Scientist: The target is a winged helix-turn-helix domain-containing protein from Dysosmobacter: GMTHEVSCNGRKVSLTRLEFDLLLMLASHEGQIFSKEELFRAVWGQNCDDTLKVVANTVSNLRKKLTDCGSFIRTTHGGYTFRGKKENDPE

The starting antibody Fv, numbered sequentially along each chain, is: VH: EVQLQQSGPELVKPGASVKISCKASGYTLSDHDVNWVKQSHGKSLEWIGDILLFSGGTSYNQKFKARATLTVDKSSSTAYMELRSLTSEDSAVYYCVKQSYRPNGPFPLEVWGTGTTVTVSS VL: DIVMTQSPASLAVSLGQRATISCRASKSPKHLPIKLEHWYQQKPGQPPKLLIYLGYNQASGVPVRFSGSGSGTDFTLNIHPVEEEDVATYYCQHISGGPKTFGSGTKLEIK

Predicted starting complex, target first:
């Protein structure tokens, strides 16, 4: 099927299509900062003619569903970025 | 099925630069990035870097960062890779790869270019 | 940087049998919530073609006889049953956390 596996510490996590696409975009570009506008265009596939509130709401829902792994999605001044833990990194 | 059209083969001398183009049609810039990949004759593939077509944001493999520059011309839907200070070890086929991060979106997840052969001879 | 160790370098398999190709990443971001591994097929004179993306997912138009599996730092490509058109070189790729690193390739031949 079309179900893409998502898990946190062995626990399966069920995401909507948009939540998965957002996670994939961020995790594929670790360290890169994406504005809400960039994420909206990349994930929703549309020019920005609506409120960008949907991006923030999707990030919030994604973080909640990922529980501990939600901390990999970081809010910065310029938008959102992804930073996974590395061996021996502090929590 | 649709491939990206890359510029033709290059024969250059050591120390020169090359600029390879990669032209797409039928794709929007908003949901793609372009990756550049080197394949040496009979060797494995090396990722050079990528560029987000919408913003121009770039990431580079450190091996190539000092010598490679990725750019995009949004009006013509063309991505470019310039590689400077060429040596014989740069003789290879270079591919552009358009990549979507929407597996359920309307465009193919990944489209490879036709490849550009660069030969560096003394 | 992640080093990808792919094995075997070449493989000869009888028609209708199983081919198994392995990759091991030198480091794993073992706590990442999605799999960031791809498999590619390359026939002579052609660019690589995506077969398996994000660990287990078949790319569009790829026959079901191609499957991916794996855990941790190890992942595999299986081809079963092997057909004549599968003669090609296969590459793994890991795209997490930095440079997107490819394996060294496995040349598949028919016995």
């Amino acid at each position: 099927g079309m179900t893409h596996e998502v898990s946190c510490n062995g626990r399966k996590v069920s995401l909507t299509r948009l939540e998965f696409d957002l996670l994939l975009m961020l995790a594929s570009h670790e360290g890169q900062i994406f504005s809400k506008e960039e994420l909206f265009r990349a994930v929703w596939g549309q020019n920005c003619d609506d409120t960008l509130k949907v991006v923030a709401n999707t990030v919030s829902n994604l973080r909640k569903k990922l529980t501990d792994c939600g901390s990999f999605i970081r809010t910065t001044h310029g938008g959102y970025t992804f930073r996974g833990k590395k061996e021996n990194d502090p929590e | 099925e649709v491939q990206l059209q890359q510029s033709g083969p290059e024969l250059v001398k050591p120390g020169a630069s090359v600029k390879i183009s990669c032209k797409a049609s039928g794709y929007t810039l908003s949901d793609h990035d372009v990756n550049w990949v080197k394949q040496s004759h009979g060797k494995s593939l090396e990722w050079i870097g990528d560029i987000l077509l919408f913003s121009g944001g770039t990431s580079y493999n450190q091996k190539f960062k000092a010598r490679a520059t990725l750019t995009v011309d949004k009006s013509s839907s063309t991505a470019y890779m310039e590689l400077r200070s060429l040596t014989s070890e740069d003789s290879a086929v270079y591919y552009c790869v358009k990549q979507s991060y929407r597996p359920n979106g309307p465009f193919p997840l990944e489209v490879w270019g036709t490849g550009t052969t660069v030969t560096v001879s003394s | 940087d992640i080093v990808m160790t792919q094995s075997p370098a070449s493989l000869a398999v009888s028609l209708g049998q199983r081919a198994t190709i392995s990759c091991r990443a030198s480091k794993s971001p073992k706590h990442l919530p999605i799999k960031l591994e791809h498999w590619y097929q390359q026939k002579p004179g052609q660019p690589p073609k995506l077969l398996i993306y994000l660990g287990y997912n078949q790319a569009s138009g790829v026959p079901v006889r191609f499957s991916g599996s794996g855990s941790g730092t190890d992942f595999t490509l299986n081809i079963h049953p092997v057909e004549e058109e599968d003669v090609a070189t296969y590459y793994c790729q890991h795209i997490s956390g930095g440079p997107k690193t490819f394996g060294s390739g496995t040349k598949l031949e028919i016995k």

Every structure and binding outcome here comes from computation rather than experiment.

What does light-chain p.His31Ser do?

Colleague: Predicted binding is essentially unchanged, so the starting design remains the incumbent. This CDR-L1 histidine only grazes target Cys69 and Phe72, and serine does likewise while also brushing Asn9. There seems to be little to lose by shrinking it.

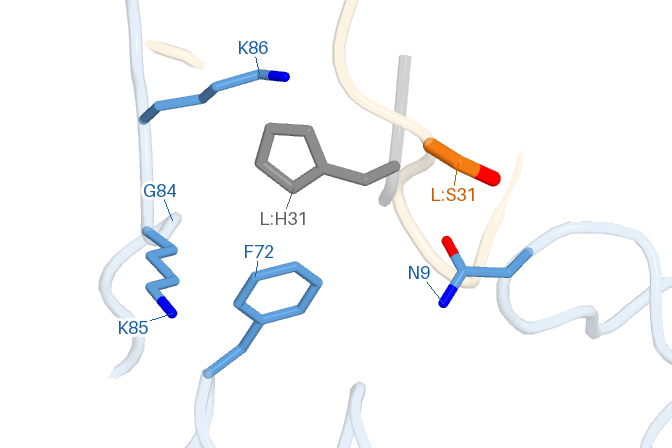
Light-chain p.His31Ser, with the old side chain gray, the new one orange and target residues, including Asn9 and Phe72, blue. These views use one predicted model apiece and draw its polar contacts as dashes; a bond that most other predictions lack is treated as absent in the text.

Scientist: What about heavy-chain p.Ser30Thr with light-chain p.Gly97Arg?

Colleague: The pair ranks about level with the incumbent and is dropped. In CDR-H1, threonine rests against target Arg41, which serine hardly reaches. The CDR-L3 arginine extends toward target Glu30 and Gly84 to Lys86, but only skims them.

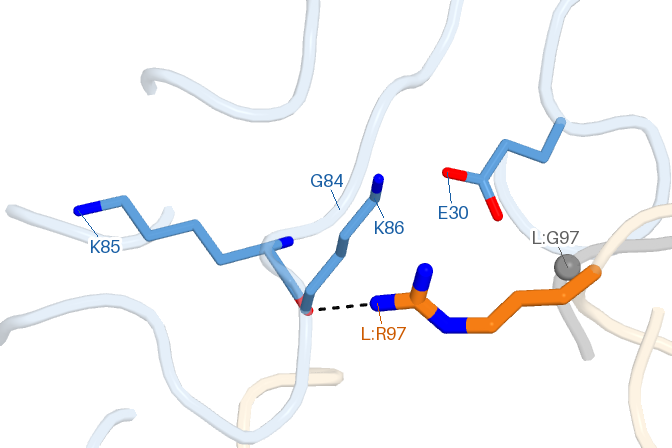
Light-chain p.Gly97Arg with target Glu30, Gly84, Lys85 and Lys86.

Scientist: And heavy-chain p.Asp50Asn?

Colleague: It is predicted to strengthen binding and becomes the incumbent. This CDR-H2 residue lightly contacts target His29, and as asparagine also Gln32. Nearby, heavy-chain Leu52 and Ser55 settle against target Glu38, and heavy-chain Ser59 against Gln32. Removing a negative charge may help the loop approach an acidic surface.

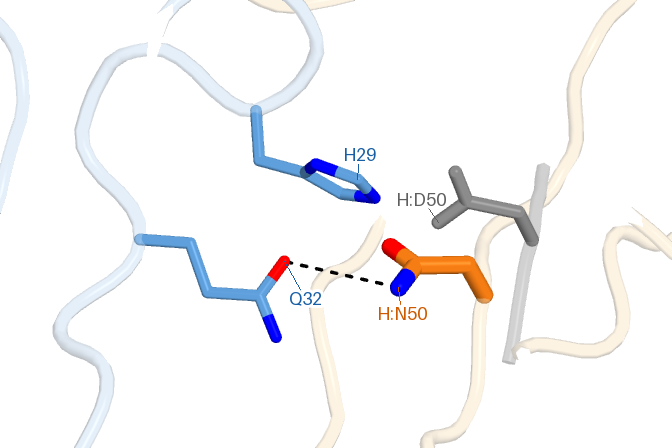
Heavy-chain p.Asp50Asn with target His29 and Gln32.

Scientist: How does heavy-chain p.Pro103Leu fare?

Colleague: It comes out ahead in the prediction and is carried forward. Leucine keeps this CDR-H3 position against target His4, Phe20 and Leu24, and adds a backbone hydrogen bond to Asp21. Unlike proline, it has a backbone NH to donate, which may explain the gain. Its neighbour, heavy-chain Arg102, also shifts from target Asp21 toward Ala42 and Gly45.

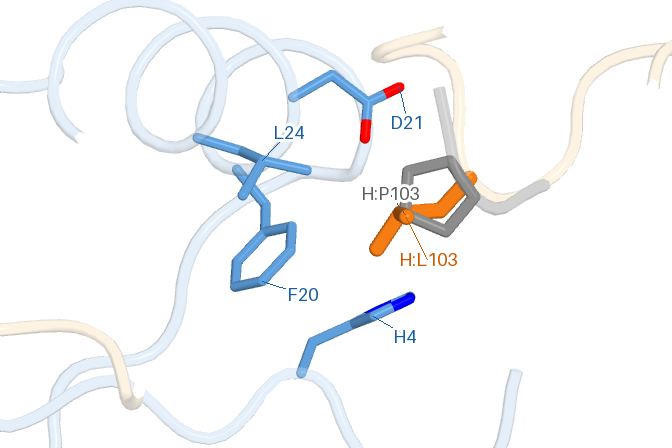
Heavy-chain p.Pro103Leu with target His4, Phe20, Asp21 and Leu24.

Scientist: What happens with light-chain p.His31Ile?

Colleague: The predicted ranking hardly moves, so the incumbent stays. By now, the histidine hydrogen-bonds to target Asn9 and leans on Phe72. Isoleucine gives those up to lie against Lys85, with a hydrogen bond between their backbones. It looks like an even trade.

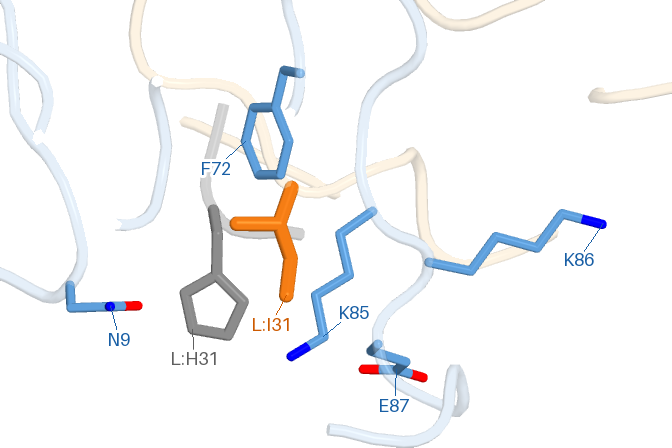
Light-chain p.His31Ile with target Asn9, Phe72 and Lys85.

Scientist: And light-chain p.Tyr56Arg?

Colleague: It scores about the same as the incumbent and is not kept. In CDR-L2, tyrosine's faint contact with target Glu5 becomes a salt bridge. Such pairs can add little when exposed, because water already serves both charges well.

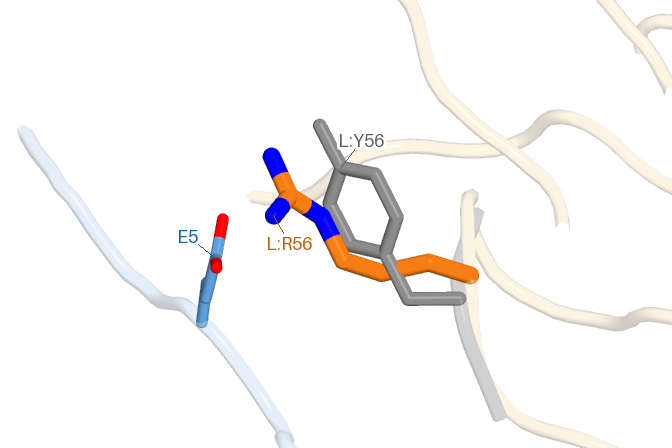
Light-chain p.Tyr56Arg with target Glu5.

Scientist: What if they are combined as light-chain p.His31Ile/p.Tyr56Arg?

Colleague: Predicted binding again holds steady, as does the incumbent. Isoleucine swaps target Asn9 and Phe72 for Lys85, and arginine pairs with Glu5. Each behaves as it does alone, with no sign of cooperation.

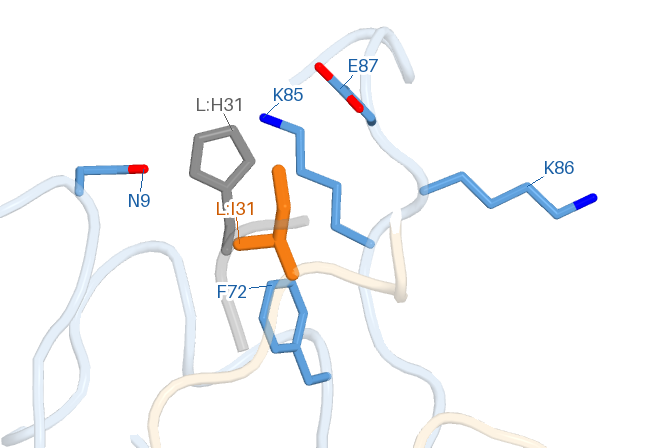
Light-chain p.His31Ile in the combined design, with target Asn9, Phe72 and Lys85.

Scientist: What does heavy-chain p.Arg102Tyr do?

Colleague: It is predicted to weaken binding and is set aside. Arginine lies along target Ala42, Val43 and Gly45, at the end of a helix, whereas tyrosine merely brushes Trp44 and Gly45. Heavy-chain Tyr101 also loses its hydrogen bond to target His29. A long, flexible, positive side chain probably suits that helix end better than a rigid ring.

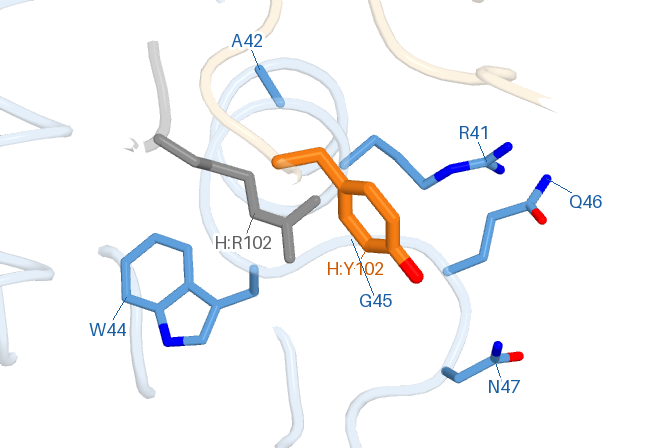
Heavy-chain p.Arg102Tyr, with the old binder laid onto the new pose, beside target Ala42, Trp44 and Gly45.

Scientist: How about light-chain p.His31Ile/p.Leu32Val?

Colleague: This design ranks higher and takes over as the incumbent. Isoleucine again leaves target Asn9 and Phe72 for Lys85, and also meets Glu87. Valine keeps leucine's contact with Phe82, while light-chain Lys30 gains a salt bridge to target Glu30. Since isoleucine alone makes no predicted difference, the smaller valine may let the loop settle better, though whether it would help by itself is unknown.

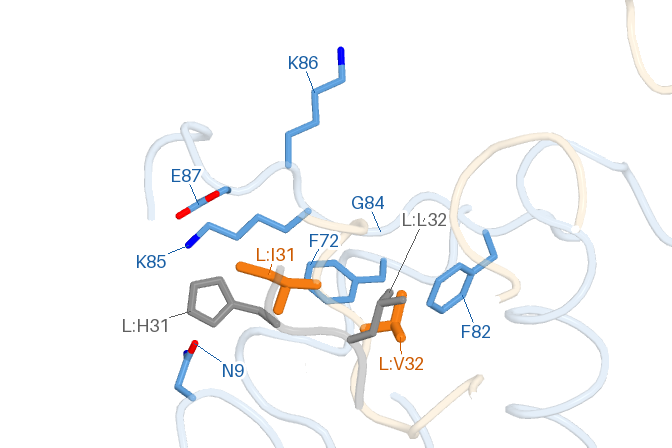
Light-chain p.His31Ile/p.Leu32Val with target Phe72, Phe82, Lys85 and Glu87.

Scientist: And heavy-chain p.Phe54Lys?

Colleague: It is predicted to bind far worse, so phenylalanine stays. That CDR-H2 ring covers target Glu37, Glu38 and Arg41. Lysine retains only Arg41, bringing like charges together, and CDR-H3 loses contacts with target His29, Val43 and Gly45. Despite its glutamates, this patch seems to favor a broad, uncharged surface.

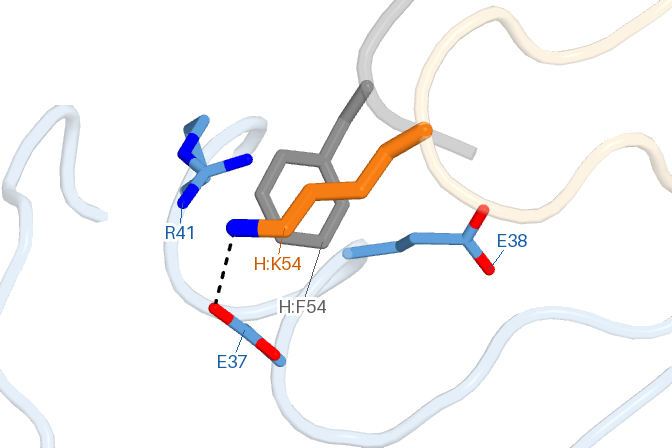
Heavy-chain p.Phe54Lys with target Glu37, Glu38 and Arg41.

Scientist: Where does light-chain p.Lys30Ser/p.Tyr53Trp land?

Colleague: Roughly level in the prediction, leaving the incumbent in place. Serine replaces the salt bridge to target Glu30 with a hydrogen bond and loses contact with Gly84 and Lys85, but removes a positive charge near Arg83. At framework position 53, tryptophan rests on target His4 instead of hydrogen-bonding to it. Gains and losses may cancel.

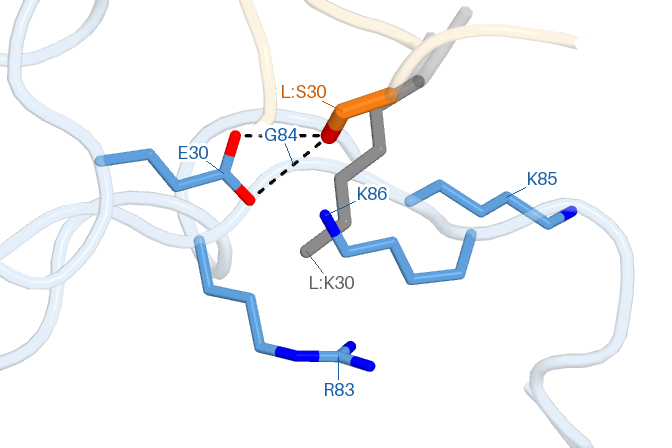
Light-chain p.Lys30Ser with target Glu30, Arg83 and Lys86.

Scientist: What of heavy-chain p.Phe54Ile with light-chain p.Ile34Leu?

Colleague: The pair scores below the incumbent and is dropped. Heavy-chain Ile54 keeps target Glu38 and Arg41 but misses Glu37. In CDR-L1, Leu34 keeps target Phe20, Leu23 and Leu24 but misses Ala27. Both remain hydrophobic yet cover less, so shape probably matters, although neither mutation can be singled out.

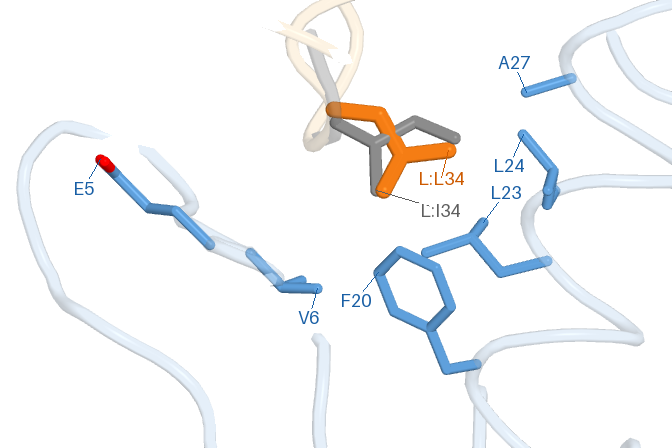
Light-chain p.Ile34Leu with target Phe20, Leu23, Leu24 and Ala27.

Scientist: And heavy-chain p.Ser59Ile?

Colleague: It comes out behind in the prediction, so serine stays. In CDR-H2, serine just reaches target Gln32, while isoleucine presses against both His29 and Gln32. The added contact doesn't explain the loss, though a greasy side chain may sit poorly against these polar residues.

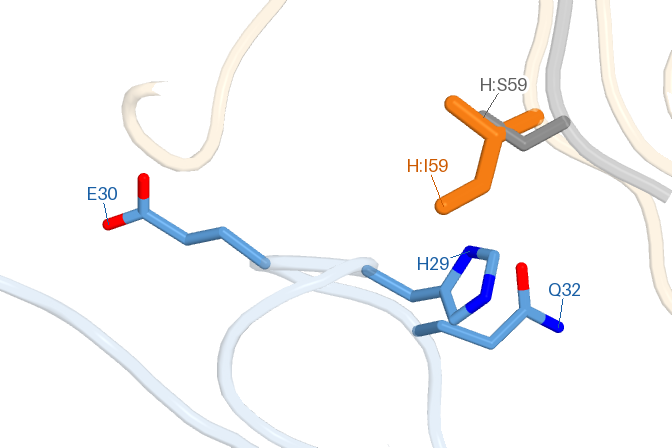
Heavy-chain p.Ser59Ile with target His29 and Gln32.

Scientist: How does heavy-chain p.Ser55Asp with light-chain p.Tyr53Phe fare?

Colleague: It ranks far lower and is discarded. In the incumbent, heavy-chain Ser55 hydrogen-bonds to target Glu38, and light-chain Tyr53 to target His4. The new complex is too uncertain for its contacts to be read. Aspartate could repel Glu38, and phenylalanine lacks tyrosine's hydroxyl. The earlier design with tryptophan at 53 tolerates losing that bond, which casts suspicion on the aspartate without isolating it.

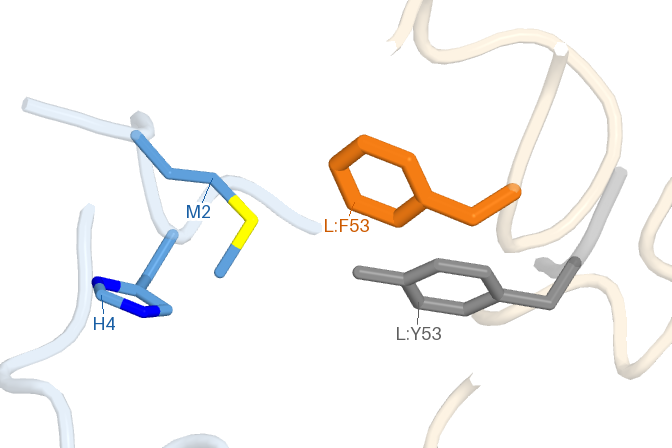
Light-chain p.Tyr53Phe with target Met2 and His4.

Scientist: What about heavy-chain p.Arg102Pro with light-chain p.Lys30Arg?

Colleague: Together they are predicted to weaken binding greatly, and the incumbent stands. Proline gives up target Ala42 to Gly45 and only grazes Asp21 and Leu24, while heavy-chain Leu103 comes away from His4 and Phe20. Light-chain Arg30 forms a salt bridge with target Asp89 instead of Glu30. Losing heavy-chain Arg102 is a plausible cause, given the tyrosine result, but either mutation could contribute.

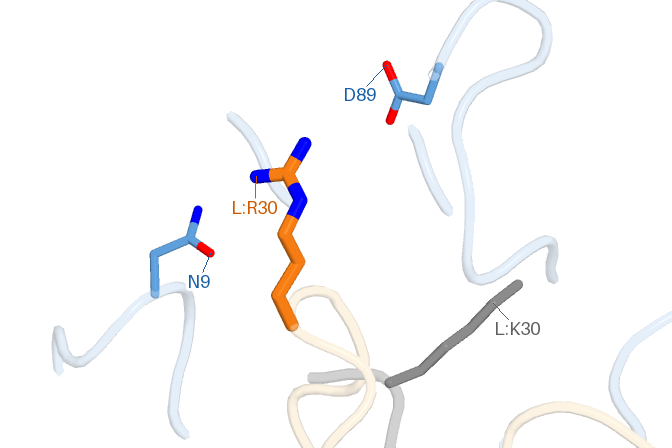
Light-chain p.Lys30Arg, with the old binder laid onto the new pose, beside target Asn9 and Asp89.

Scientist: Which design is best overall?

Colleague: The one carrying heavy-chain p.Asp50Asn/p.Pro103Leu and light-chain p.His31Ile/p.Leu32Val. It is predicted to bind far better than the starting design, with a confidently modelled interface.

Its sequence is: VH: EVQLQQSGPELVKPGASVKISCKASGYTLSDHDVNWVKQSHGKSLEWIGNILLFSGGTSYNQKFKARATLTVDKSSSTAYMELRSLTSEDSAVYYCVKQSYRLNGPFPLEVWGTGTTVTVSS VL: DIVMTQSPASLAVSLGQRATISCRASKSPKIVPIKLEHWYQQKPGQPPKLLIYLGYNQASGVPVRFSGSGSGTDFTLNIHPVEEEDVATYYCQHISGGPKTFGSGTKLEIK

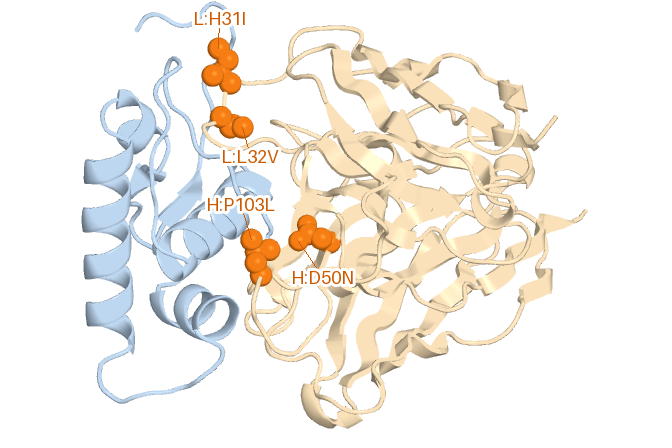
The whole final complex, with the target pale blue, the binder pale orange and side chains that differ from the start as orange spheres.

Scientist: So what does this target want from a binder?

Colleague: The predictions favor hydrophobic cover for the helix bearing target Phe20, Leu23, Leu24 and Ala27, supplied by heavy-chain Leu103 and light-chain Pro33, Ile34, Leu36 and Leu54. At heavy-chain 103, they prefer a residue whose backbone can also hydrogen-bond to target Asp21.

Around target Glu37 to Gly45, they favor an aromatic ring at heavy-chain 54, a small, neutral hydrogen-bonding residue at 55 and arginine at 102. Near target His29, the best design keeps hydrogen bonds from heavy-chain Asp33 and Tyr101, with neutral asparagine at 50 and small, polar serine at 59. Light-chain Ile31 and Val32 are favored as a pair beside target Lys85 and Phe82.

The predictions argue against lysine beside target Arg41, a bulky hydrophobe at heavy-chain 59, replacing heavy-chain Arg102 and, less certainly, an acid facing target Glu38. An added salt bridge to target Glu5 brings no predicted gain, so a new contact alone is no reason to keep a mutation.